Engineer: The target is a bacterial nucleotidyltransferase domain-containing protein.

Target sequence: MVAAESEIVVIALIVDNTVQIAELCRRQIVRKLEVFGSATTDRFDSATSDVDMIVDLEPYSDDIADRYLDLAYGLEEILGRSVDLITSRSIRNPYFRLAVDSQRETVYEDVNREAAA

Starting minibinder sequence: QKDEESAAEIKAREAIVNTLERKVAKLEKASSGNEKAKLKHVRKHINLFQIFAEAFENDPAASRKLYRRIERLLKRLKKLAKKVEAEIKRRQ

In silico complex, binder last:
Amino acid sequence: MVAAESEIVVIALIVDNTVQIAELCRRQIVRKLEVFGSATTDRFDSATSDVDMIVDLEPYSDDIADRYLDLAYGLEEILGRSVDLITSRSIRNPYFRLAVDSQRETVYEDVNREAAA
Amino acid sequence: QKDEESAAEIKAREAIVNTLERKVAKLEKASSGNEKAKLKHVRKHINLFQIFAEAFENDPAASRKLYRRIERLLKRLKKLAKKVEAEIKRRQ
Repeated sequence: MVAAESEIVVIALIVDNTVQIAELCRRQIVRKLEVFGSATTDRFDSATSDVDMIVDLEPYSDDIADRYLDLAYGLEEILGRSVDLITSRSIRNPYFRLAVDSQRETVYEDVNREAAA
Repeated sequence: QKDEESAAEIKAREAIVNTLERKVAKLEKASSGNEKAKLKHVRKHINLFQIFAEAFENDPAASRKLYRRIERLLKRLKKLAKKVEAEIKRRQ
């Protein structure tokens, strides 16, 4: 039996929508968007799983709340499911941070800007 | 760090909190024919505010007054969510 090459469902879901995600990220001035957790594994359940993402929206500006909300709703619309969108600075639990850092993959990065130190 | 950079960071954080306050006031005043959709919208704001509260708590540029303003706004959002939840339940 030739097994079809197993693609992780969320990876395929993200790959199929890369253009739309990139356009949204450019509109919302996203510096970097990453996915983590089950979305980076073959354990993703297409019927029930939320997509967990990390966003870098720095620098802070008075429109950052609108950018965050528009990004979060836009990602849910593109991906057809709930998206749990957090920032690196909001990760406080060191055990959770370690787990996240071992399972994060870049979805979008603005190549025209260097990350702030 | 230079004082000029610190002052700019403080002003940016203050502007964020002012924007958050306007969003809470707008949500409290909004009429909605779809209470379930309103609840989802309020809960996304709660998530947003929690993210900023945690970020500001550890940020040396954020004043204690700004952090407490976000906490008060978060309480208002949670109260609004409970009100909307109760209305959904009443209509069942």

All structures here, and all effects on binding, are computed rather than measured.

What does N47R/I51Q do? In the binder's second helix, Asn47 has no steady partner, while Ile51 rests against the target's Tyr68 and Thr87.

Analyst: Computed binding goes up, and this mutant becomes the template for further edits. Arg47 forms a salt bridge with target Asp84, while Gln51 lies against Ile86 and hydrogen-bonds to Ser90. Both plausibly supply partners for polar target groups, though their contributions can't be separated.

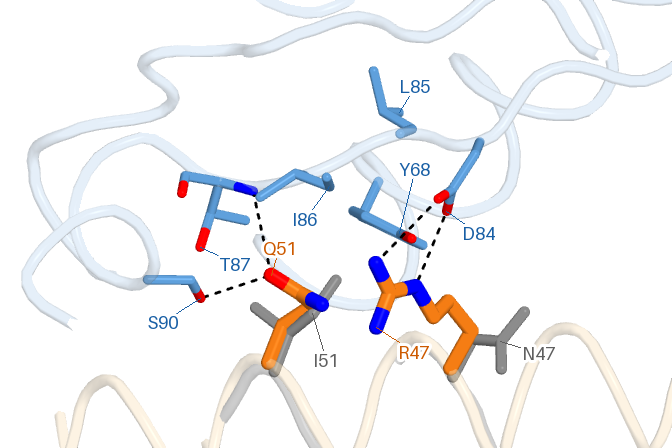
N47R/I51Q near target Asp84, Ile86 and Ser90, with old side chains gray, new ones orange and target residues blue. Throughout, dashed lines are the polar contacts of just the one model drawn; the text counts only contacts that most of the models share.

Engineer: And L48I/E54D? Binder Leu48 sits against target Ala65, Tyr68 and Leu69, and Glu54 grazes the target's Ser90.

Analyst: Computed binding goes down sharply, so the template stays. No reliable pose emerges. Isoleucine branches nearer the backbone and may fit that patch poorly, but the shorter acid could also be responsible.

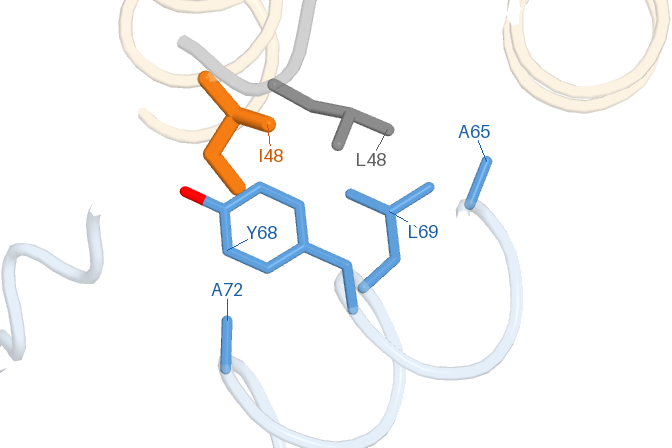
L48I beside target Ala65, Tyr68 and Leu69.

Engineer: What about H45F/R47Y, where the binder's His45 contacts target Leu69 and its Arg47 pairs with Asp84?

Analyst: Computed binding goes down. Phe45 still meets Leu69, and Tyr47 lies against Asp84 without a salt bridge. Losing that charge pair is a likely cost, even though binder Lys44 gains a hydrogen bond to the backbone of target Val83.

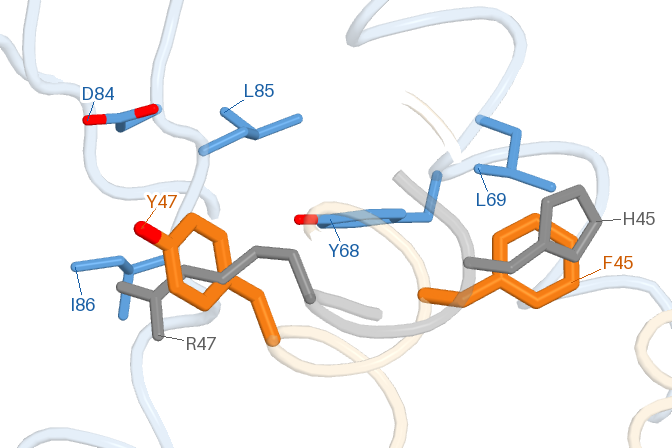
H45F/R47Y with target Leu69 and Asp84.

Engineer: In I16H/Q51T, Ile16 of the first helix touches target Tyr60, Ser61 and Ile64, and Gln51 engages target Ile86 and Ser90. What happens?

Analyst: Computed binding goes far down, and the binder can't be placed with confidence. Histidine may be too polar for that patch, and threonine too short to reach Ser90.

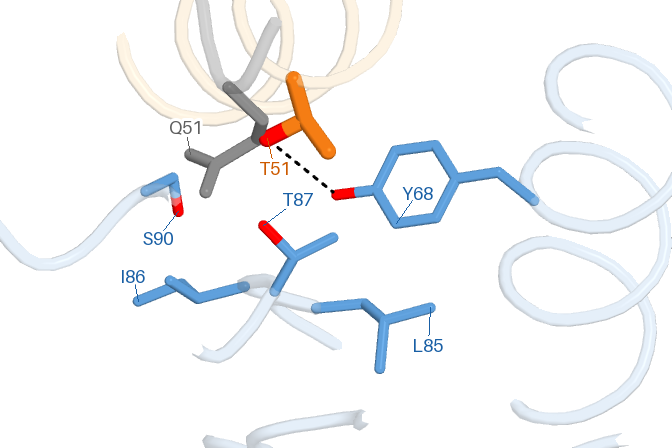
Q51T near target Ile86, Thr87 and Ser90.

Engineer: How does R47K/N58L fare? Arg47 has its bridge to target Asp84, and Asn58 only brushes target Arg92.

Analyst: Computed binding goes down steeply, with no dependable pose. Lysine keeps the charge, so arginine's reach and forked tip may matter, unless the damage comes from Leu58.

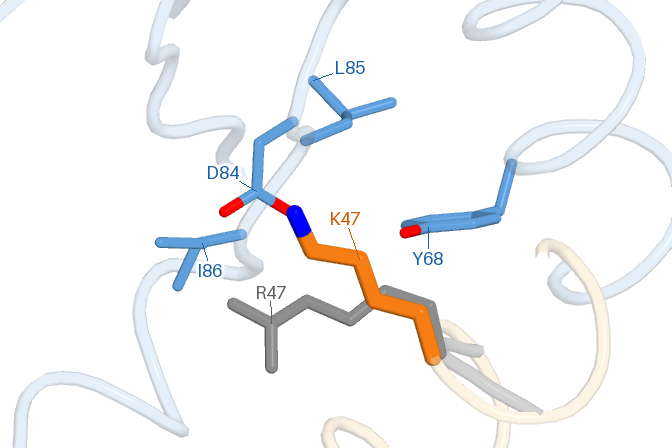
R47K laid onto the template's pose, near target Asp84 and Ile86.

Engineer: Take A12L/H41R. Binder Ala12 hardly reaches target Tyr60, while His41 rests on target Tyr73 and hydrogen-bonds to it.

Analyst: With this pair computed binding goes up, and both edits enter the template. Leu12 spreads across the target's loop at Tyr60, Ser61 and Asp62. Arg41 only skims Tyr73, and binder Lys44 gains a hydrogen bond to the backbone of target Val83. Leucine's added coverage seems the likeliest benefit, but it isn't isolated.

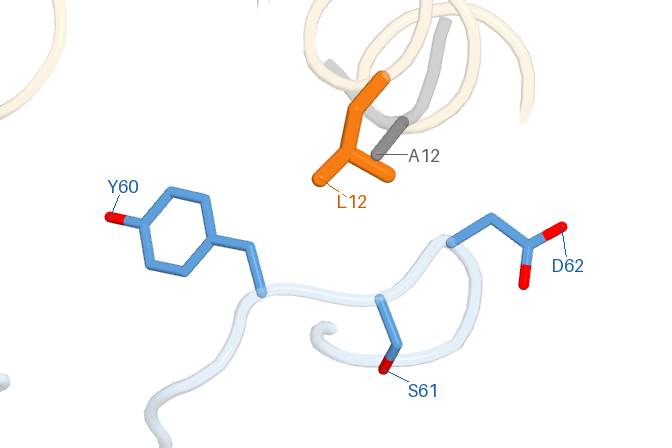
A12L beside target Tyr60, Ser61 and Asp62.

Engineer: What of R41I/F52Y? Arg41 has that light contact with target Tyr73, and Phe52 lies against target Ile64 and Ala65.

Analyst: Computed binding goes down a long way, leaving no trustworthy pose. Tyrosine's hydroxyl may be costly to bury against nonpolar side chains, although Ile41 could contribute.

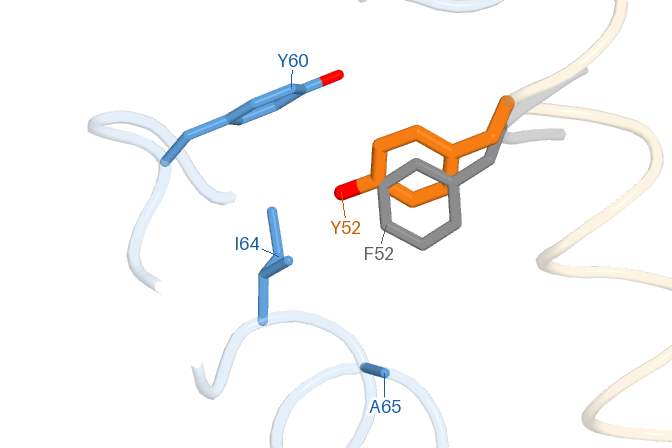
F52Y overlaid on the template's pose, with target Tyr60, Ile64 and Ala65.

Engineer: And L12Y/A15N/R41I? Leu12 covers the target loop, while binder Ala15 and Arg41 just reach target Asp62 and Tyr73, respectively.

Analyst: Again computed binding goes down sharply, and the placement is uncertain. Tyrosine could crowd the loop, and asparagine favors helices less than alanine. R41I is shared with the previous mutant, so it remains a suspect too.

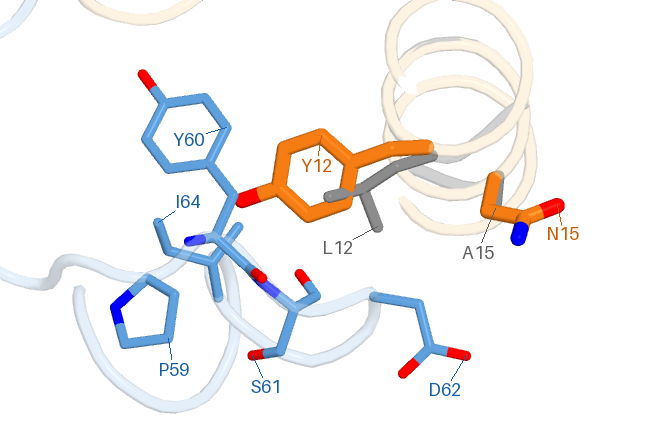
L12Y/A15N laid onto the template's pose, near target Tyr60, Ser61 and Asp62.

Engineer: In K11A/H45N/E54D, Lys11 has no lasting contact, His45 meets target Leu69, and Glu54 rests on target Ser90. The result?

Analyst: Computed binding goes far down, without a convincing pose. Asparagine may cover Leu69 less well than a ring does. E54D has now appeared in two large losses, though never alone.

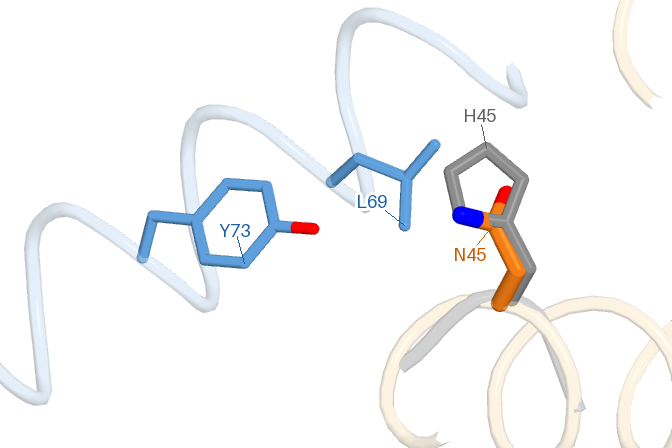
H45N overlaid on the template's pose, beside target Leu69 and Tyr73.

Engineer: What does R47S/F52P do, given Arg47's bridge to target Asp84 and Phe52's contact with target Ile64 and Ala65?

Analyst: It sends computed binding down steeply. The binder adopts a different pose, with Ser47 grazing target Ser82 and Pro52 finding no steady partner. Both side chains lose their interactions, and proline probably distorts the helix as well.

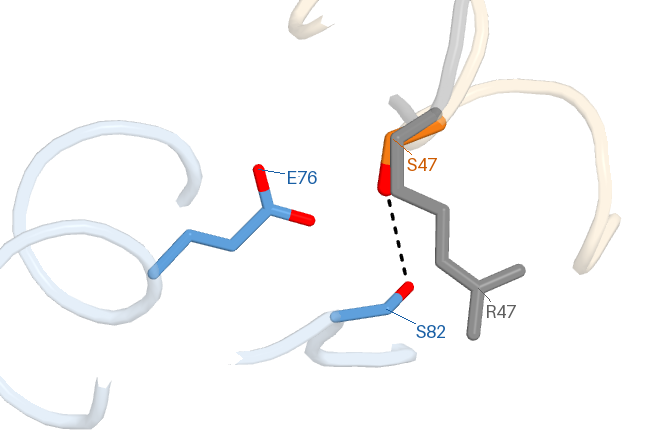
R47S near target Glu76 and Ser82, with the template laid onto the new pose.

Engineer: Consider L12V/K44E/A55D. Leu12 covers the loop and Ala55 touches target Arg89. Lys44 lies along target Ala72 and Tyr73, pairs with Glu76 and bonds to Val83's backbone.

Analyst: Computed binding goes down heavily. The pose shifts, Val12 keeps Tyr60 and Ser61 but not Asp62, and binder Ile16 loses Tyr60. Asp55 still touches Arg89. Glu44 rests on Tyr73 with its negative charge close to Glu76, so repulsion probably contributes.

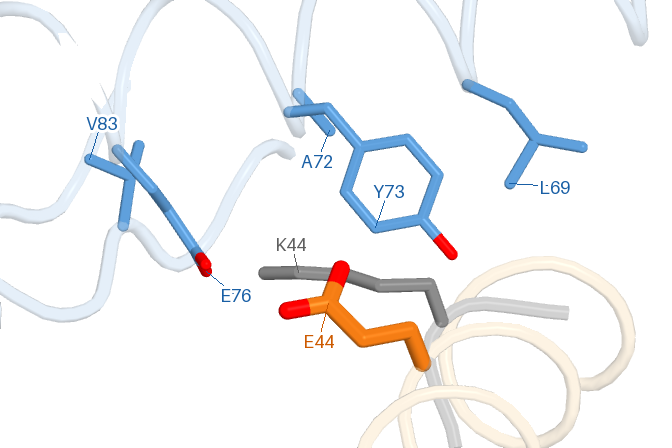
K44E among target Ala72, Tyr73, Glu76 and Val83.

Engineer: How about Q51N/F52M/D59R? Gln51 hydrogen-bonds to target Ser90 and the Thr87 backbone, and Phe52 meets target Ile64 and Ala65. Asp59, in a binder loop, brushes target Arg89.

Analyst: Computed binding goes far down. In a different pose, Asn51 bonds to the backbone of target Val83, Met52 meets Tyr68, and Arg59 skims Ser90 and Asn93. The shorter amide may be unable to span glutamine's hydrogen bonds, and methionine lacks the ring's broad face.

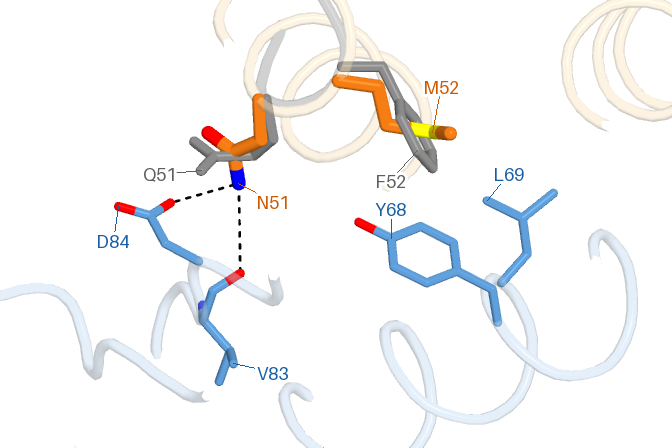
Q51N/F52M near target Tyr68 and Val83, with the template laid onto the new pose.

Engineer: And L20F/Q51V/A55Y? Leu20 scarcely contacts target Ala65, Gln51 holds those hydrogen bonds, and Ala55 touches target Arg89.

Analyst: Here too computed binding goes down sharply. Phe20 settles on Ala65 and Tyr55 on Arg89, but the pose shifts and binder Ile16 leaves target Tyr60. Val51 only grazes Thr87 and Ser90. Added bulk apparently doesn't make up for glutamine's lost bonds.

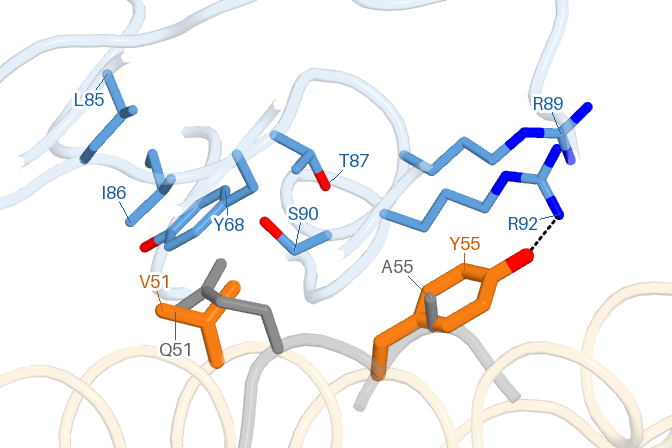
Q51V/A55Y with target Thr87, Arg89 and Ser90.

Engineer: L12D/F52W/E54G changes the residues touching the target's Tyr60 loop, Ile64 and Ala65, and Ser90, respectively. What follows?

Analyst: Computed binding goes down greatly, and no pose is reliable enough to show why. Asp12 might repel target Asp62, tryptophan might be too large, and glycine might loosen the helix.

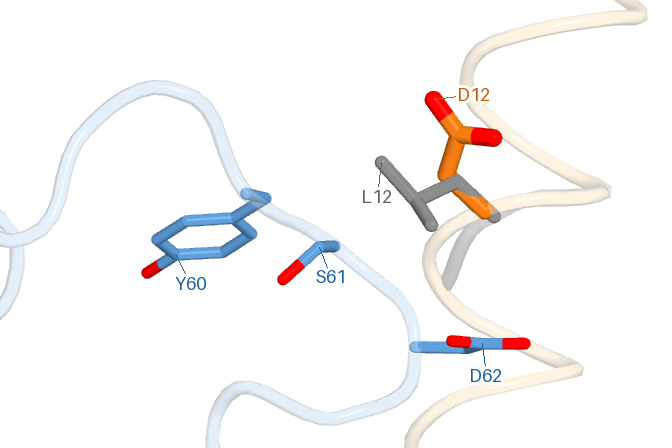
L12D laid onto the template's pose, beside target Tyr60, Ser61 and Asp62.

Engineer: What about I16T/K23H/F52W? Binder Ile16 and Phe52 both touch target Ile64. Lys23 lies over target Ala65 and Leu69 and forms a salt bridge with Asp66.

Analyst: Computed binding goes far down, again with uncertain placement. Changing both hydrophobic partners of Ile64 could spoil the fit, and the effect of His23 can't be read separately.

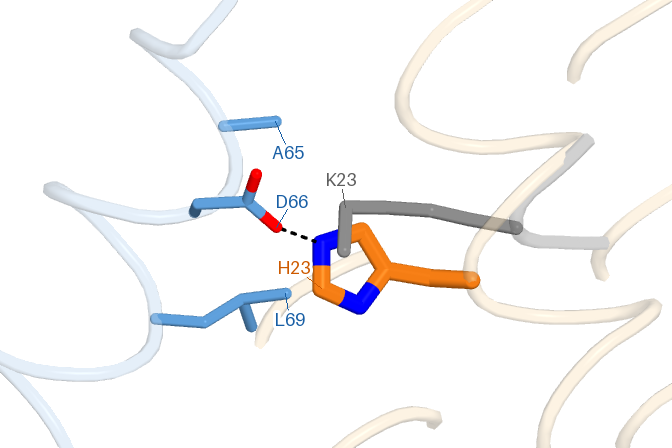
K23H near target Ala65, Asp66 and Leu69.

Engineer: In K44R/L48A/F52L, all three old side chains line the target helix, from Lys44 at its Glu76 to Phe52 at its Ile64. How does that go?

Analyst: Computed binding goes down steeply. The pose shifts and none of the new residues holds a steady contact. Binder Ile16 also loses its packing against target Tyr60, as does Gln51 against Ser90. Shrinking two central hydrophobic residues probably removes the surface that seats the binder.

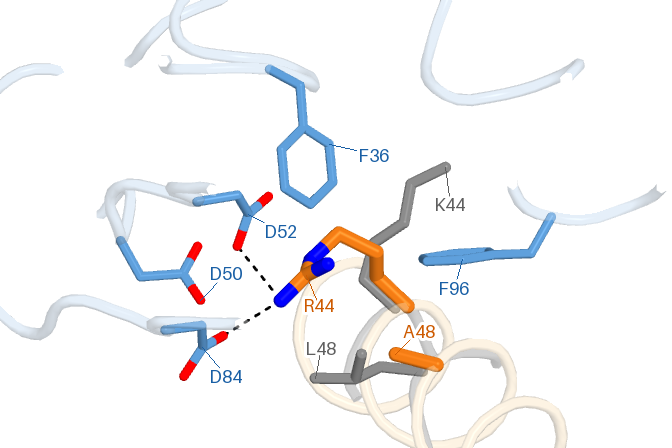
K44R/L48A with target Phe36, Asp84 and Phe96, the template laid onto the new pose.

Engineer: And L12Y/K40I, where Leu12 covers the target loop and Lys40 pairs with target Glu76?

Analyst: Computed binding goes down by a wide margin. Tyr12 retains only Tyr60, and Ile40 has no stable partner. The shifted binder gains contacts from its Glu9, Thr19 and His45 to target Arg89, Ala65 and Tyr73, but its Ile16 loses Tyr60 and its Lys44 loses Val83. Either a poor fit at the loop or the missing salt bridge could be the cause.

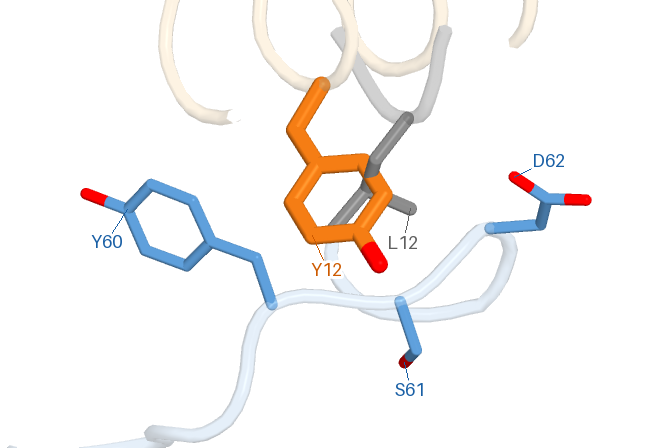
L12Y beside target Tyr60, Ser61 and Asp62.

Engineer: What does T19S/K23H/K44I give? Thr19 brushes target Asp62, Lys23 pairs with target Asp66, and Lys44 engages target Ala72, Tyr73, Glu76 and Val83.

Analyst: Computed binding goes up, and all three edits join the template. Ser19 lightly touches Asp62 and Ala65. His23 hydrogen-bonds to Asp66 and lies against Leu69, while Ile44 covers Ala72 and Tyr73. Two salt bridges disappear, along with binder Ile16's contact with target Tyr60 and Ala55's with Arg89. Compact packing may suit this target helix better than flexible lysines do, though no single edit can take the credit.

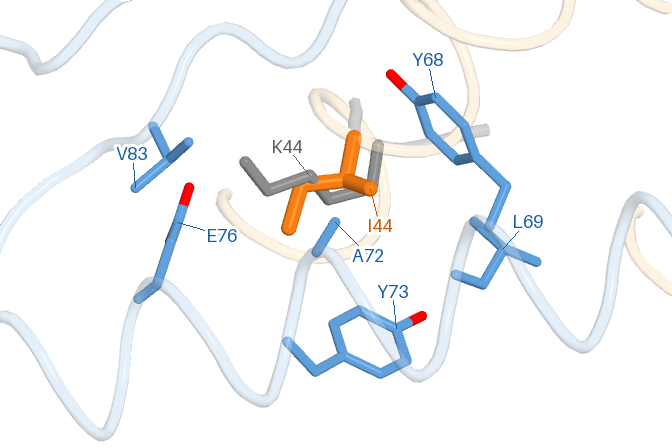
K44I among target Ala72, Tyr73 and Glu76.

Engineer: And L12Q/R47E? Leu12 now rests on target Tyr60 and Ser61, while Arg47 only skims target Tyr68, Asp84, Leu85 and Ile86.

Analyst: Computed binding goes down sharply. Gln12 hydrogen-bonds to Tyr60's backbone, and Glu47 just grazes Tyr68. That bond may not repay the lost leucine packing, and an acid is plausibly unwelcome in the region of Asp84.

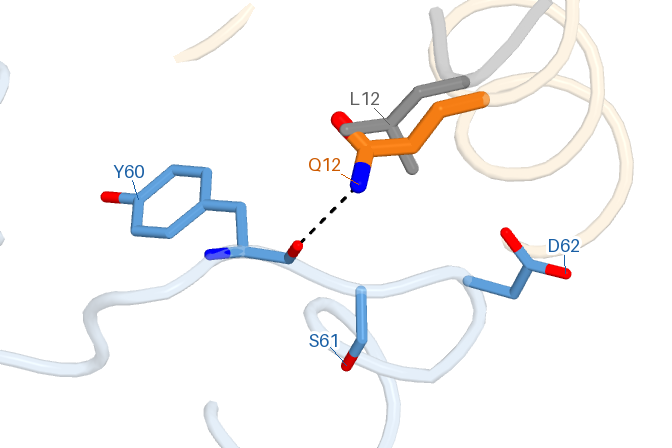
L12Q with target Tyr60, Ser61 and Asp62.

Engineer: Which design comes out best overall?

Analyst: The template carrying A12L/T19S/K23H/H41R/K44I/N47R/I51Q. Its computed binding is far above the starting design's, and its interface is predicted with confidence.

Its sequence: QKDEESAAEIKLREAIVNSLERHVAKLEKASSGNEKAKLKRVRIHIRLFQQFAEAFENDPAASRKLYRRIERLLKRLKKLAKKVEAEIKRRQ

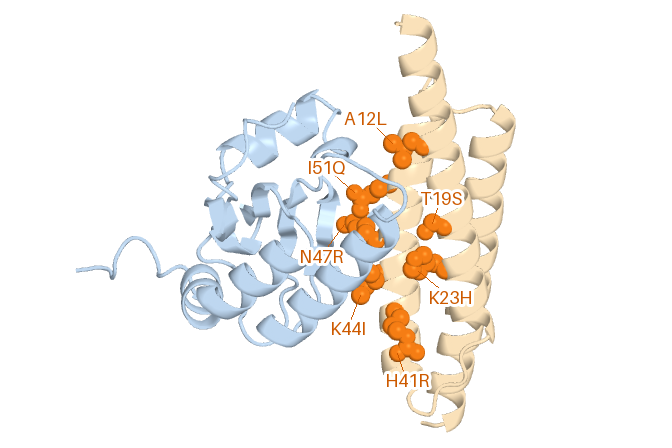
The whole final complex, with the target pale blue, the binder pale orange and side chains that differ from the start as orange spheres.

Engineer: So what does this target want from a binder?

Analyst: The predictions favor a closely fitted hydrophobic strip along the target helix: binder Ile16 and Phe52 on Ile64, Leu48 on Ala65, Tyr68 and Leu69, and Ile44 on Ala72 and Tyr73. Leucine at binder position 12 extends that strip to the target's Tyr60 loop.

Around it, they favor polar side chains with enough reach. Binder Gln51 ends up hydrogen-bonded to target Tyr68, Thr87 and Ser90 and to the backbone of Leu85 and Thr87. The binder's His23 bonds to Asp66, its His45 covers Leu69, and its Arg41 rests on Tyr73. Arginine is favored at 47, although its faint final contacts don't explain why.

They argue against acids at binder positions 12, 44 and 47, shorter side chains at 51, proline within the helix, and reshaping Ile16, Leu48 or Phe52. Because every mutant combines edits, each of these preferences remains an inference.